Scientist: The target is the twitching motility protein PilT from Spirochaetota: MNILLDTHIALWSLVDDSRLDKKARTMIEREDNRIFWSVASMWEVAIKHSLKPDRIPLSGAEFLHYCEQAGYECLPIRERHVMALESLPLIHADPFDRILVSQALAEAMVLLTHDTILSGYGEPVVVV

The starting binder is: NYEDFSEEEIAEMEREERMIRMLKAMIERAERGGGERSRAKAKILKAIKRKVLQRYLRRRFPKL

Backbone model:
């Protein structure tokens, strides 16, 4: 299956963080699954690194580089992703989460997240 | 630019980087071979590379 990682899941998977549960780890490590990271996540990392480097110690460029080394595939933001965003219910305000959900819907991907609030979007979201 | 790391930590990270580059090349070679044996080799090498990369990144970004 095609799996889109949210920003935190992507970061945790890169370092095998203990916050990444076994289900998520298994899904990411299965050879049959294609793992994607979004340019939206790279953008979020770049912003947070600039504002709070102690909290997010890698740059957006480093996020890109290490995701590529991990074998994760890039998902660019396309106009169809932004169009899908307009149909999304207003469950919460985080624009990075909303574009990730929209991309997962538009591309028929599973969005893997730790954020239980995102389960309100339904079918594309798998909370781990 | 490892200014916050000891010489021992830097040496270990450089060794891990070399291993990752070597594993990448071995995976690419195995994938060009085709066949079931070559795919099995590539799968094993990818699992090893994932572990080395994760270990390197924990060392490189300990606060993450």

Colleague: Every structure and outcome here is a computed prediction, not a laboratory measurement.

Scientist: The first round puts lysine in place of the binder's Arg58 and Arg60, on helix 2, and asparagine in place of Leu64, in its tail loop. The arginines touch target Val15 and Glu62 respectively; the leucine meets Leu11, Pro57 and Leu58. Summarise the consequence.

Colleague: Greatly reduced predicted binding, with no reliable pose. Polar asparagine may suit that greasy patch poorly. The starting design remains the parent.

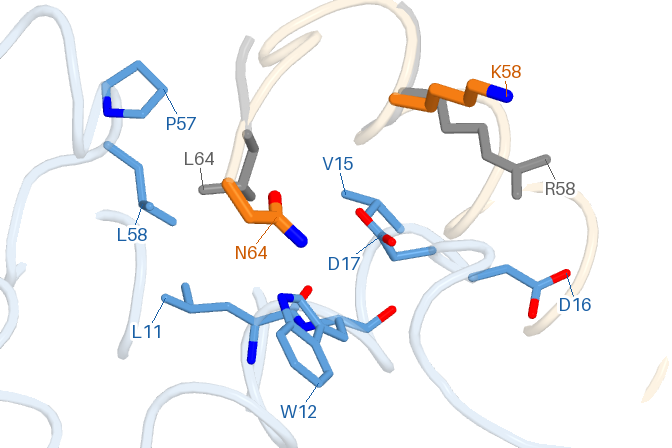
Asparagine in place of Leu64 and lysine in place of Arg58, overlaid on the parent's pose near target Leu11 and Val15, with old side chains gray, new ones orange and target residues blue. Dashes in these pictures mark polar contacts in a single prediction; only those that persist from model to model count as bonds in the text.

Scientist: Next, on helix 2: arginine in place of Lys51, which lacks steady contacts, glutamine in place of Leu53, which meets target Gln69 and Ala70, and histidine in place of Leu57, against target Leu14 and Tyr66. Gain or loss?

Colleague: A large predicted loss. Placement becomes uncertain, perhaps because two hydrophobic contacts turn polar.

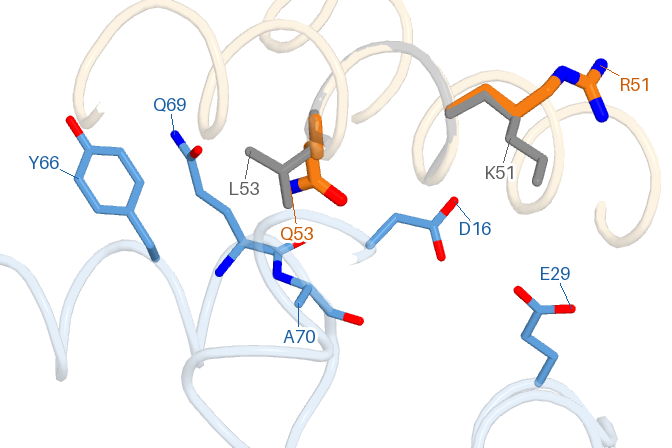
Glutamine in place of Leu53 and arginine in place of Lys51, overlaid near target Glu29, Gln69 and Ala70.

Scientist: Take histidine in place of Gln54, glutamate in place of Arg60 and isoleucine in place of Leu64. Gln54 hydrogen-bonds to target Ser13's backbone and touches Val15 and Asp16. Would this outcompete the parent?

Colleague: No, it is predicted to lose badly, without a dependable pose. Glutamate could repel target Glu62, formerly Arg60's salt-bridge partner.

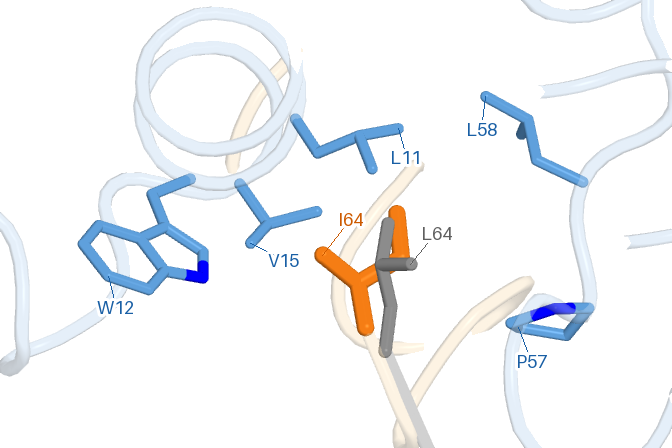
Isoleucine in place of Leu64, near target Leu11 and Pro57.

Scientist: Consider valine in place of Tyr56, tyrosine in place of Leu57 and tryptophan in place of the tail's Phe61. All three originals touch target Tyr66. Should I expect binding to stay intact?

Colleague: Expect a change, much for the worse. No convincing pose emerges; the resized side chains may no longer fit around that ring.

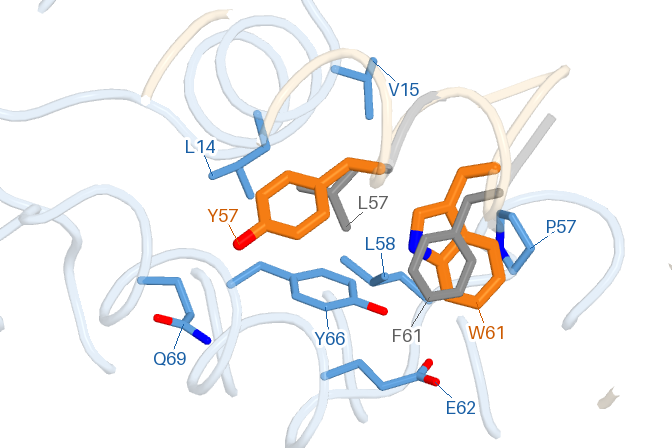
Tryptophan in place of Phe61 and tyrosine in place of Leu57, near target Tyr66.

Scientist: Judge leucine in place of Gln54, with methionine in place of both Tyr56 and Phe61. Tyr56 hydrogen-bonds to target Tyr66; Phe61 also reaches target Pro57, Leu58 and Glu62. Does binding drop?

Colleague: Yes, predicted binding drops sharply, leaving the pose unresolved. Losing two rings and two hydrogen bonds could explain it.

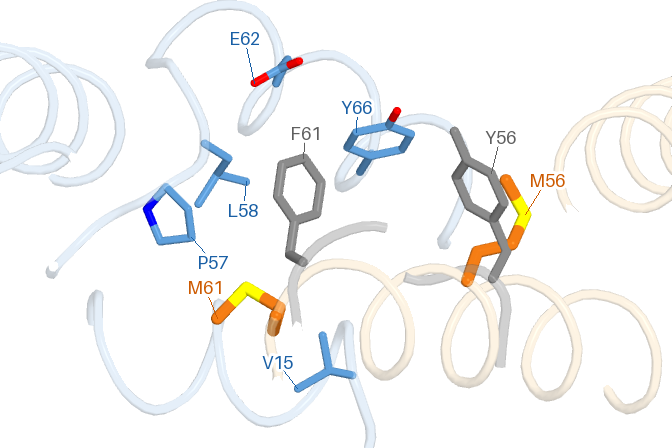
Methionine in place of Phe61 and Tyr56, overlaid near target Pro57 and Tyr66.

Scientist: Summarise the effect of glutamine in place of Lys43, which rests against target Glu31 from helix 2, and histidine in place of Tyr56, beside target Tyr66.

Colleague: Essentially unaltered predicted binding, so the parent stays. Gln43 keeps its contact, His56 only grazes target Tyr66, and binder Lys46 gains a salt bridge to Glu31, possibly compensating.

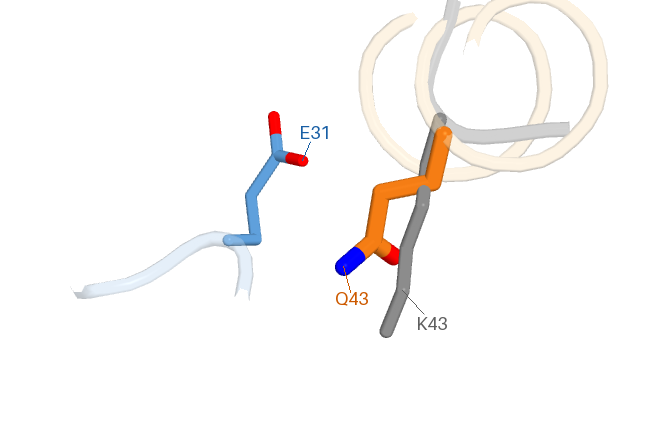
Glutamine in place of Lys43, near target Glu31.

Scientist: Now asparagine in place of Arg50, helix 2's salt-bridge partner for target Glu29, and valine in place of Phe61, against target Pro57. Gain or loss?

Colleague: A heavy predicted loss, with no trustworthy placement. Both shorter side chains may fall short of their partners.

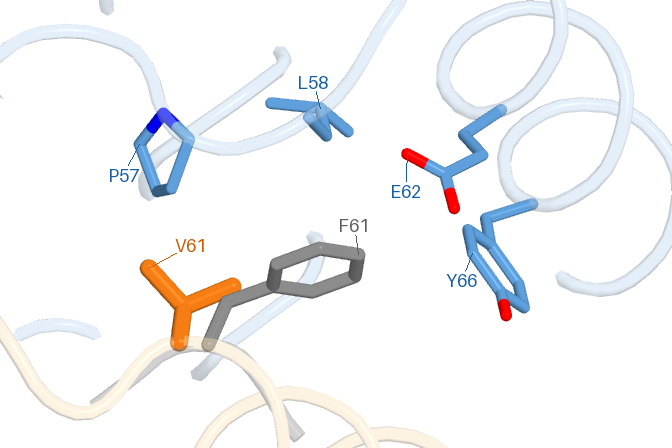
Valine in place of Phe61, overlaid near target Pro57 and Tyr66.

Scientist: Would glutamine in place of Arg50, with methionine in place of Leu53 and Leu64, outcompete the parent? The originals meet target Glu29, Ala70 and Leu11 respectively.

Colleague: No, it is expected to trail far behind, and its pose is unclear. Glutamine lacks the charge, and flexible methionine may not reproduce leucine's fit.

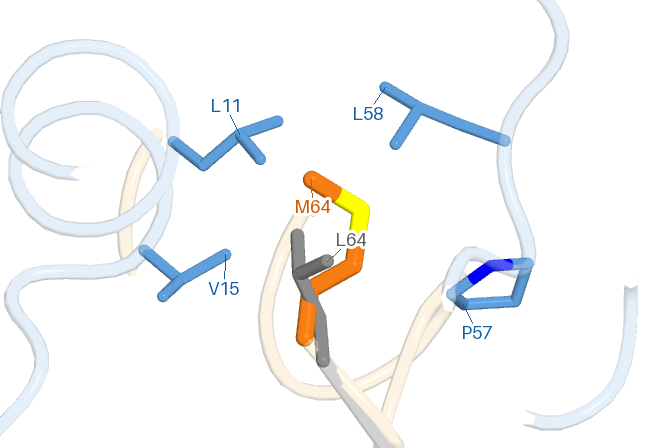
Methionine in place of Leu64, overlaid near target Leu11 and Leu58.

Scientist: Binder Lys49, on helix 2, hydrogen-bonds to target Gln69's backbone. Does glutamine in place of Lys49, with valine in place of Leu64, leave binding intact?

Colleague: Predicted binding changes, much for the worse. Gln49 scarcely reaches target Gln69, while Val64 meets target Leu11 and Val15, its backbone bonding to Arg19. The binder shifts, losing packing against target Glu29, Gln54's contact with Val15, and the hydrogen bond to Tyr66. The originals may help hold it in register.

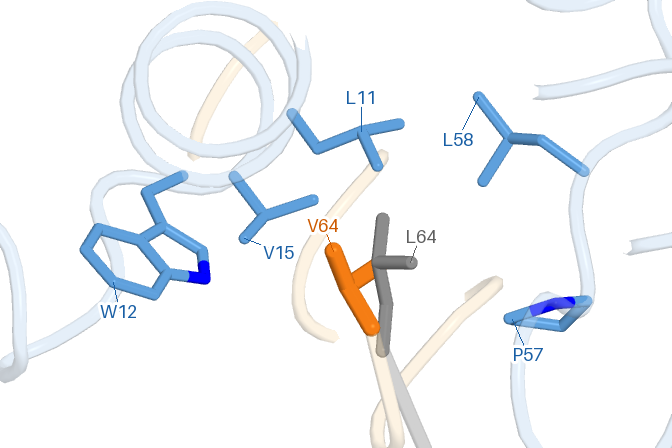
Valine in place of Leu64, near target Leu11 and Val15.

Scientist: Judge tyrosine in place of Arg60 and tryptophan in place of Phe61, both neighbours of target Glu62. Does binding drop?

Colleague: Yes, steeply in the prediction, with no settled pose. Tyrosine cannot keep the salt bridge, and tryptophan may be too bulky.

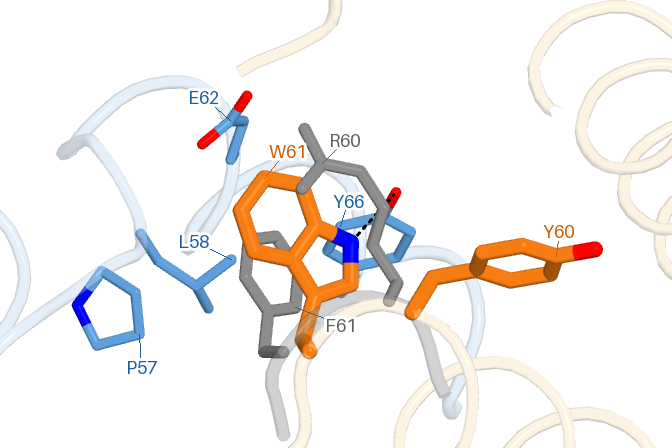
Tryptophan in place of Phe61 and tyrosine in place of Arg60, near target Glu62 and Tyr66.

Scientist: Next is leucine in place of Glu12, on helix 1 without steady contacts, and phenylalanine in place of Arg50 and Tyr56, partners of target Glu29 and Tyr66. Summarise the consequence.

Colleague: Enhanced predicted binding; this becomes the parent. Phe50 lies against target Glu29, Ala70 and Tyr72, while binder Lys51 takes over the salt bridge. Phe56 still touches Tyr66, Leu12 has no steady partner, and binder Gln54 and Arg58 stop packing against Val15. Phe50's broader packing plausibly helps, though no mutation is isolated.

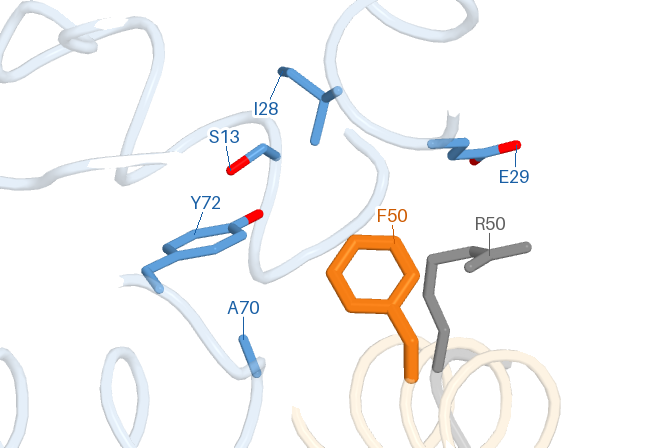
Phenylalanine in place of Arg50, near target Glu29, Ala70 and Tyr72.

Scientist: Take arginine in place of Leu53, glutamate in place of Leu57 and asparagine in place of Phe61, which cover target Ala70, Leu14 and Pro57 respectively. Gain or loss?

Colleague: A large predicted loss, without a credible pose. Burying charged and polar groups against this hydrophobic surface is probably costly.

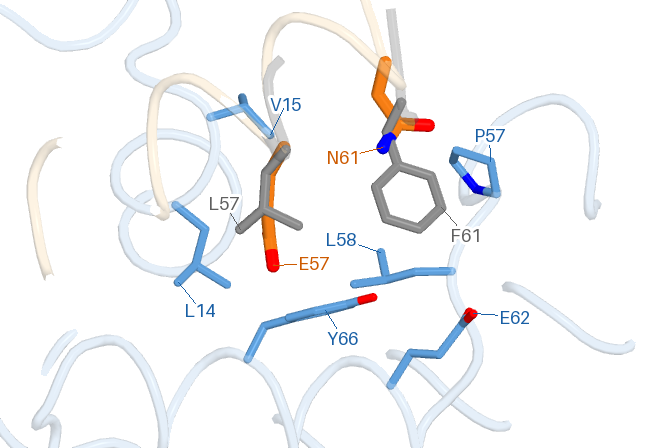
Asparagine in place of Phe61 and glutamate in place of Leu57, overlaid near target Leu14 and Tyr66.

Scientist: Consider isoleucine in place of Leu53, beside target Ala70, and tryptophan in place of Arg58, which hydrogen-bonds to the target backbone at Val15 and Asp16. Would this outcompete the parent?

Colleague: No, it is predicted to lose heavily, and cannot be placed reliably. Tryptophan may forfeit those bonds, and isoleucine's branching may pack differently.

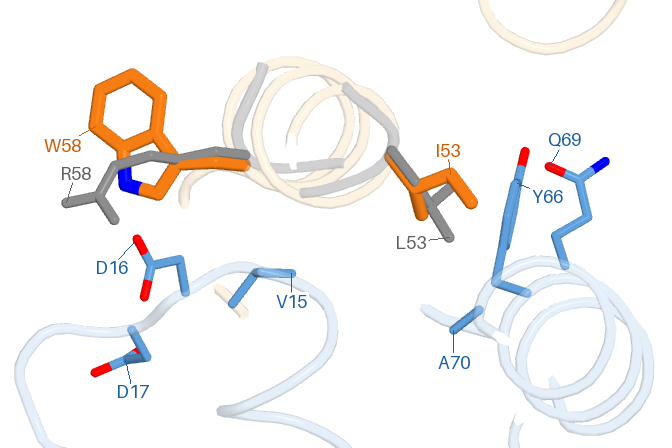
Isoleucine in place of Leu53 and tryptophan in place of Arg58, near target Asp16 and Ala70.

Scientist: Does phenylalanine in place of Arg58, with valine in place of Phe61, leave binding intact? The originals contact target Asp16 and Tyr66 respectively.

Colleague: Expect it to worsen greatly. The pose is doubtful, perhaps because hydrogen bonding and tail packing suffer together.

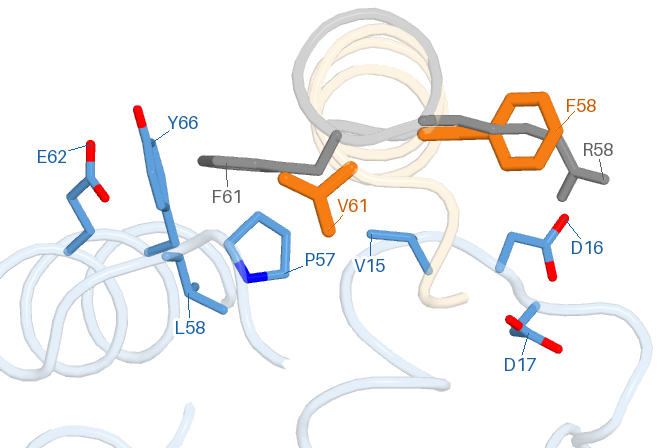
Valine in place of Phe61 and phenylalanine in place of Arg58, overlaid near target Asp16 and Tyr66.

Scientist: Judge arginine in place of Lys43 and Phe50, with lysine in place of Phe56. The originals touch target Glu31, Tyr72 and Tyr66 respectively. Does binding drop?

Colleague: Yes, predicted binding drops. Arg50 keeps only target Glu29, Lys51 loses its salt bridge, and Lys56 merely brushes the target. Lost aromatic packing may outweigh the gains, which include Arg43's salt bridge to target Glu31 and binder Glu17's hydrogen bond to Gln69.

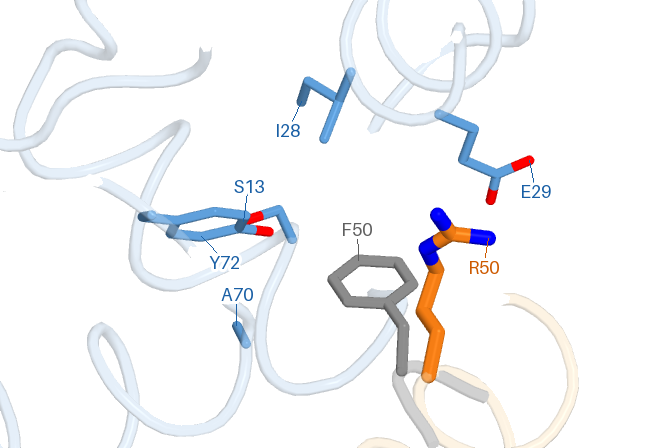
Arginine in place of Phe50, near target Glu29 and Tyr72.

Scientist: Summarise the effect of glutamate in place of Arg29, on helix 1 without steady contacts, and tyrosine in place of Phe56, against target Tyr66.

Colleague: Predicted binding is about unaltered, so the parent stays. Binder Glu29 finds no steady partner and Tyr56 keeps the packing, suggesting the hydroxyl adds little.

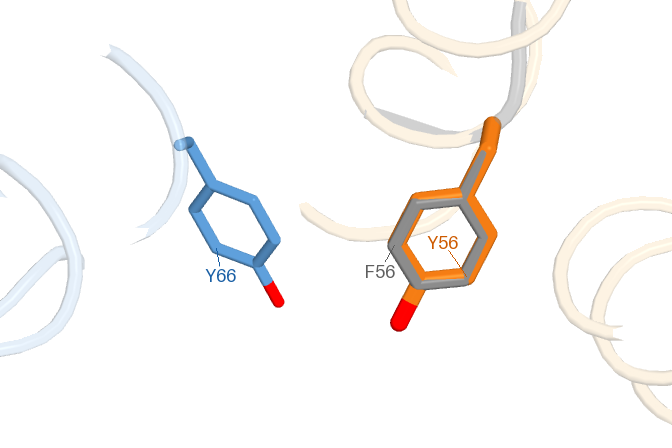
Tyrosine in place of Phe56, near target Tyr66.

Scientist: Now glutamate in place of Ala40 and arginine in place of Lys46, both on helix 2, neither steadily touching the target. Gain or loss?

Colleague: A predicted gain, making this the parent. Arg46 forms a salt bridge with target Glu31; Glu40 makes no steady contact. Lysine formed that bridge earlier without a net gain, so arginine may hold it better, though Glu40 could contribute indirectly.

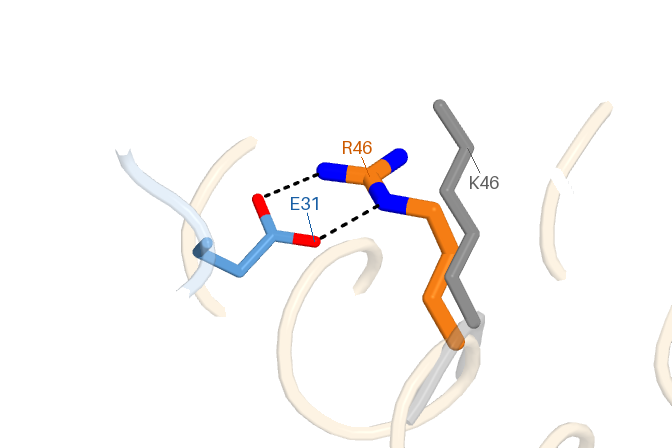
Arginine in place of Lys46, near target Glu31.

Scientist: Would alanine in place of Lys43, beside target Glu31, and arginine in place of Ile48, on helix 2 without steady contacts, outcompete the parent?

Colleague: Plausibly not; they look evenly matched in the predictions, and the parent stays. Ala43 still touches target Glu31 and Arg48 gains no steady partner, so Lys43's charge seems dispensable.

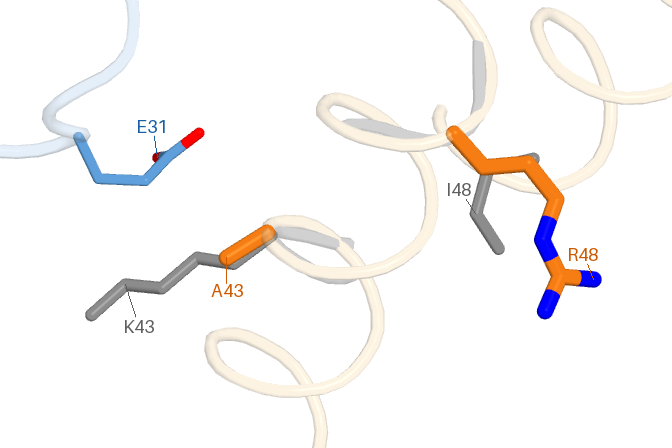
Alanine in place of Lys43 and arginine in place of Ile48, with target Glu31.

Scientist: Which design is best overall?

Colleague: The one carrying Leu12, Glu40, Arg46, Phe50 and Phe56, with a confidently modelled interface and far better predicted binding than the start: NYEDFSEEEIALMEREERMIRMLKAMIERAERGGGERSREKAKILRAIKFKVLQRFLRRRFPKL

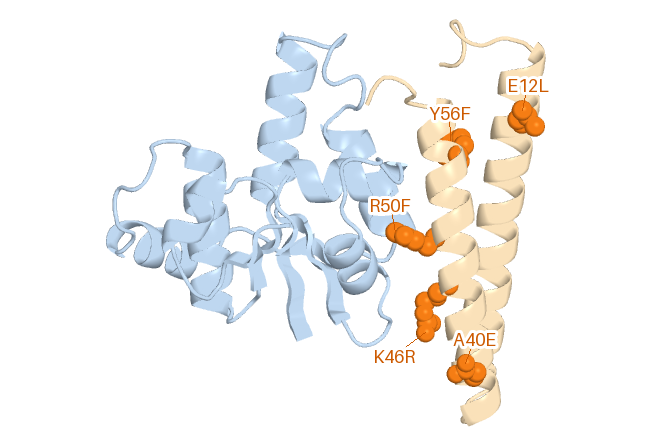
The final complex, with the target pale blue, the binder pale orange and mutated side chains as orange spheres.

Scientist: What does this target want from a binder?

Colleague: The predictions favor a hydrophobic face along helix 2 and the tail: Phe50 against target Ala70 and Tyr72, Leu53 against Gln69 and Ala70, Leu57 and Phe61 around Tyr66, and Leu64 against Leu11 and Pro57. Binder position 56 accepts phenylalanine or tyrosine, and position 43 is tolerant.

Around that face, they favor positive side chains: binder Arg46, Lys51, Arg58 and Arg60 pair with target Glu31, Glu29, Asp16 and Glu62 respectively, while binder Lys49 and Gln54 hydrogen-bond to the target backbone.

They disfavor polar or reshaped side chains at binder positions 53, 57, 61 and 64, and replacing Arg58 or Arg60. Those mutations always come in combinations, so each one's share of the loss remains uncertain.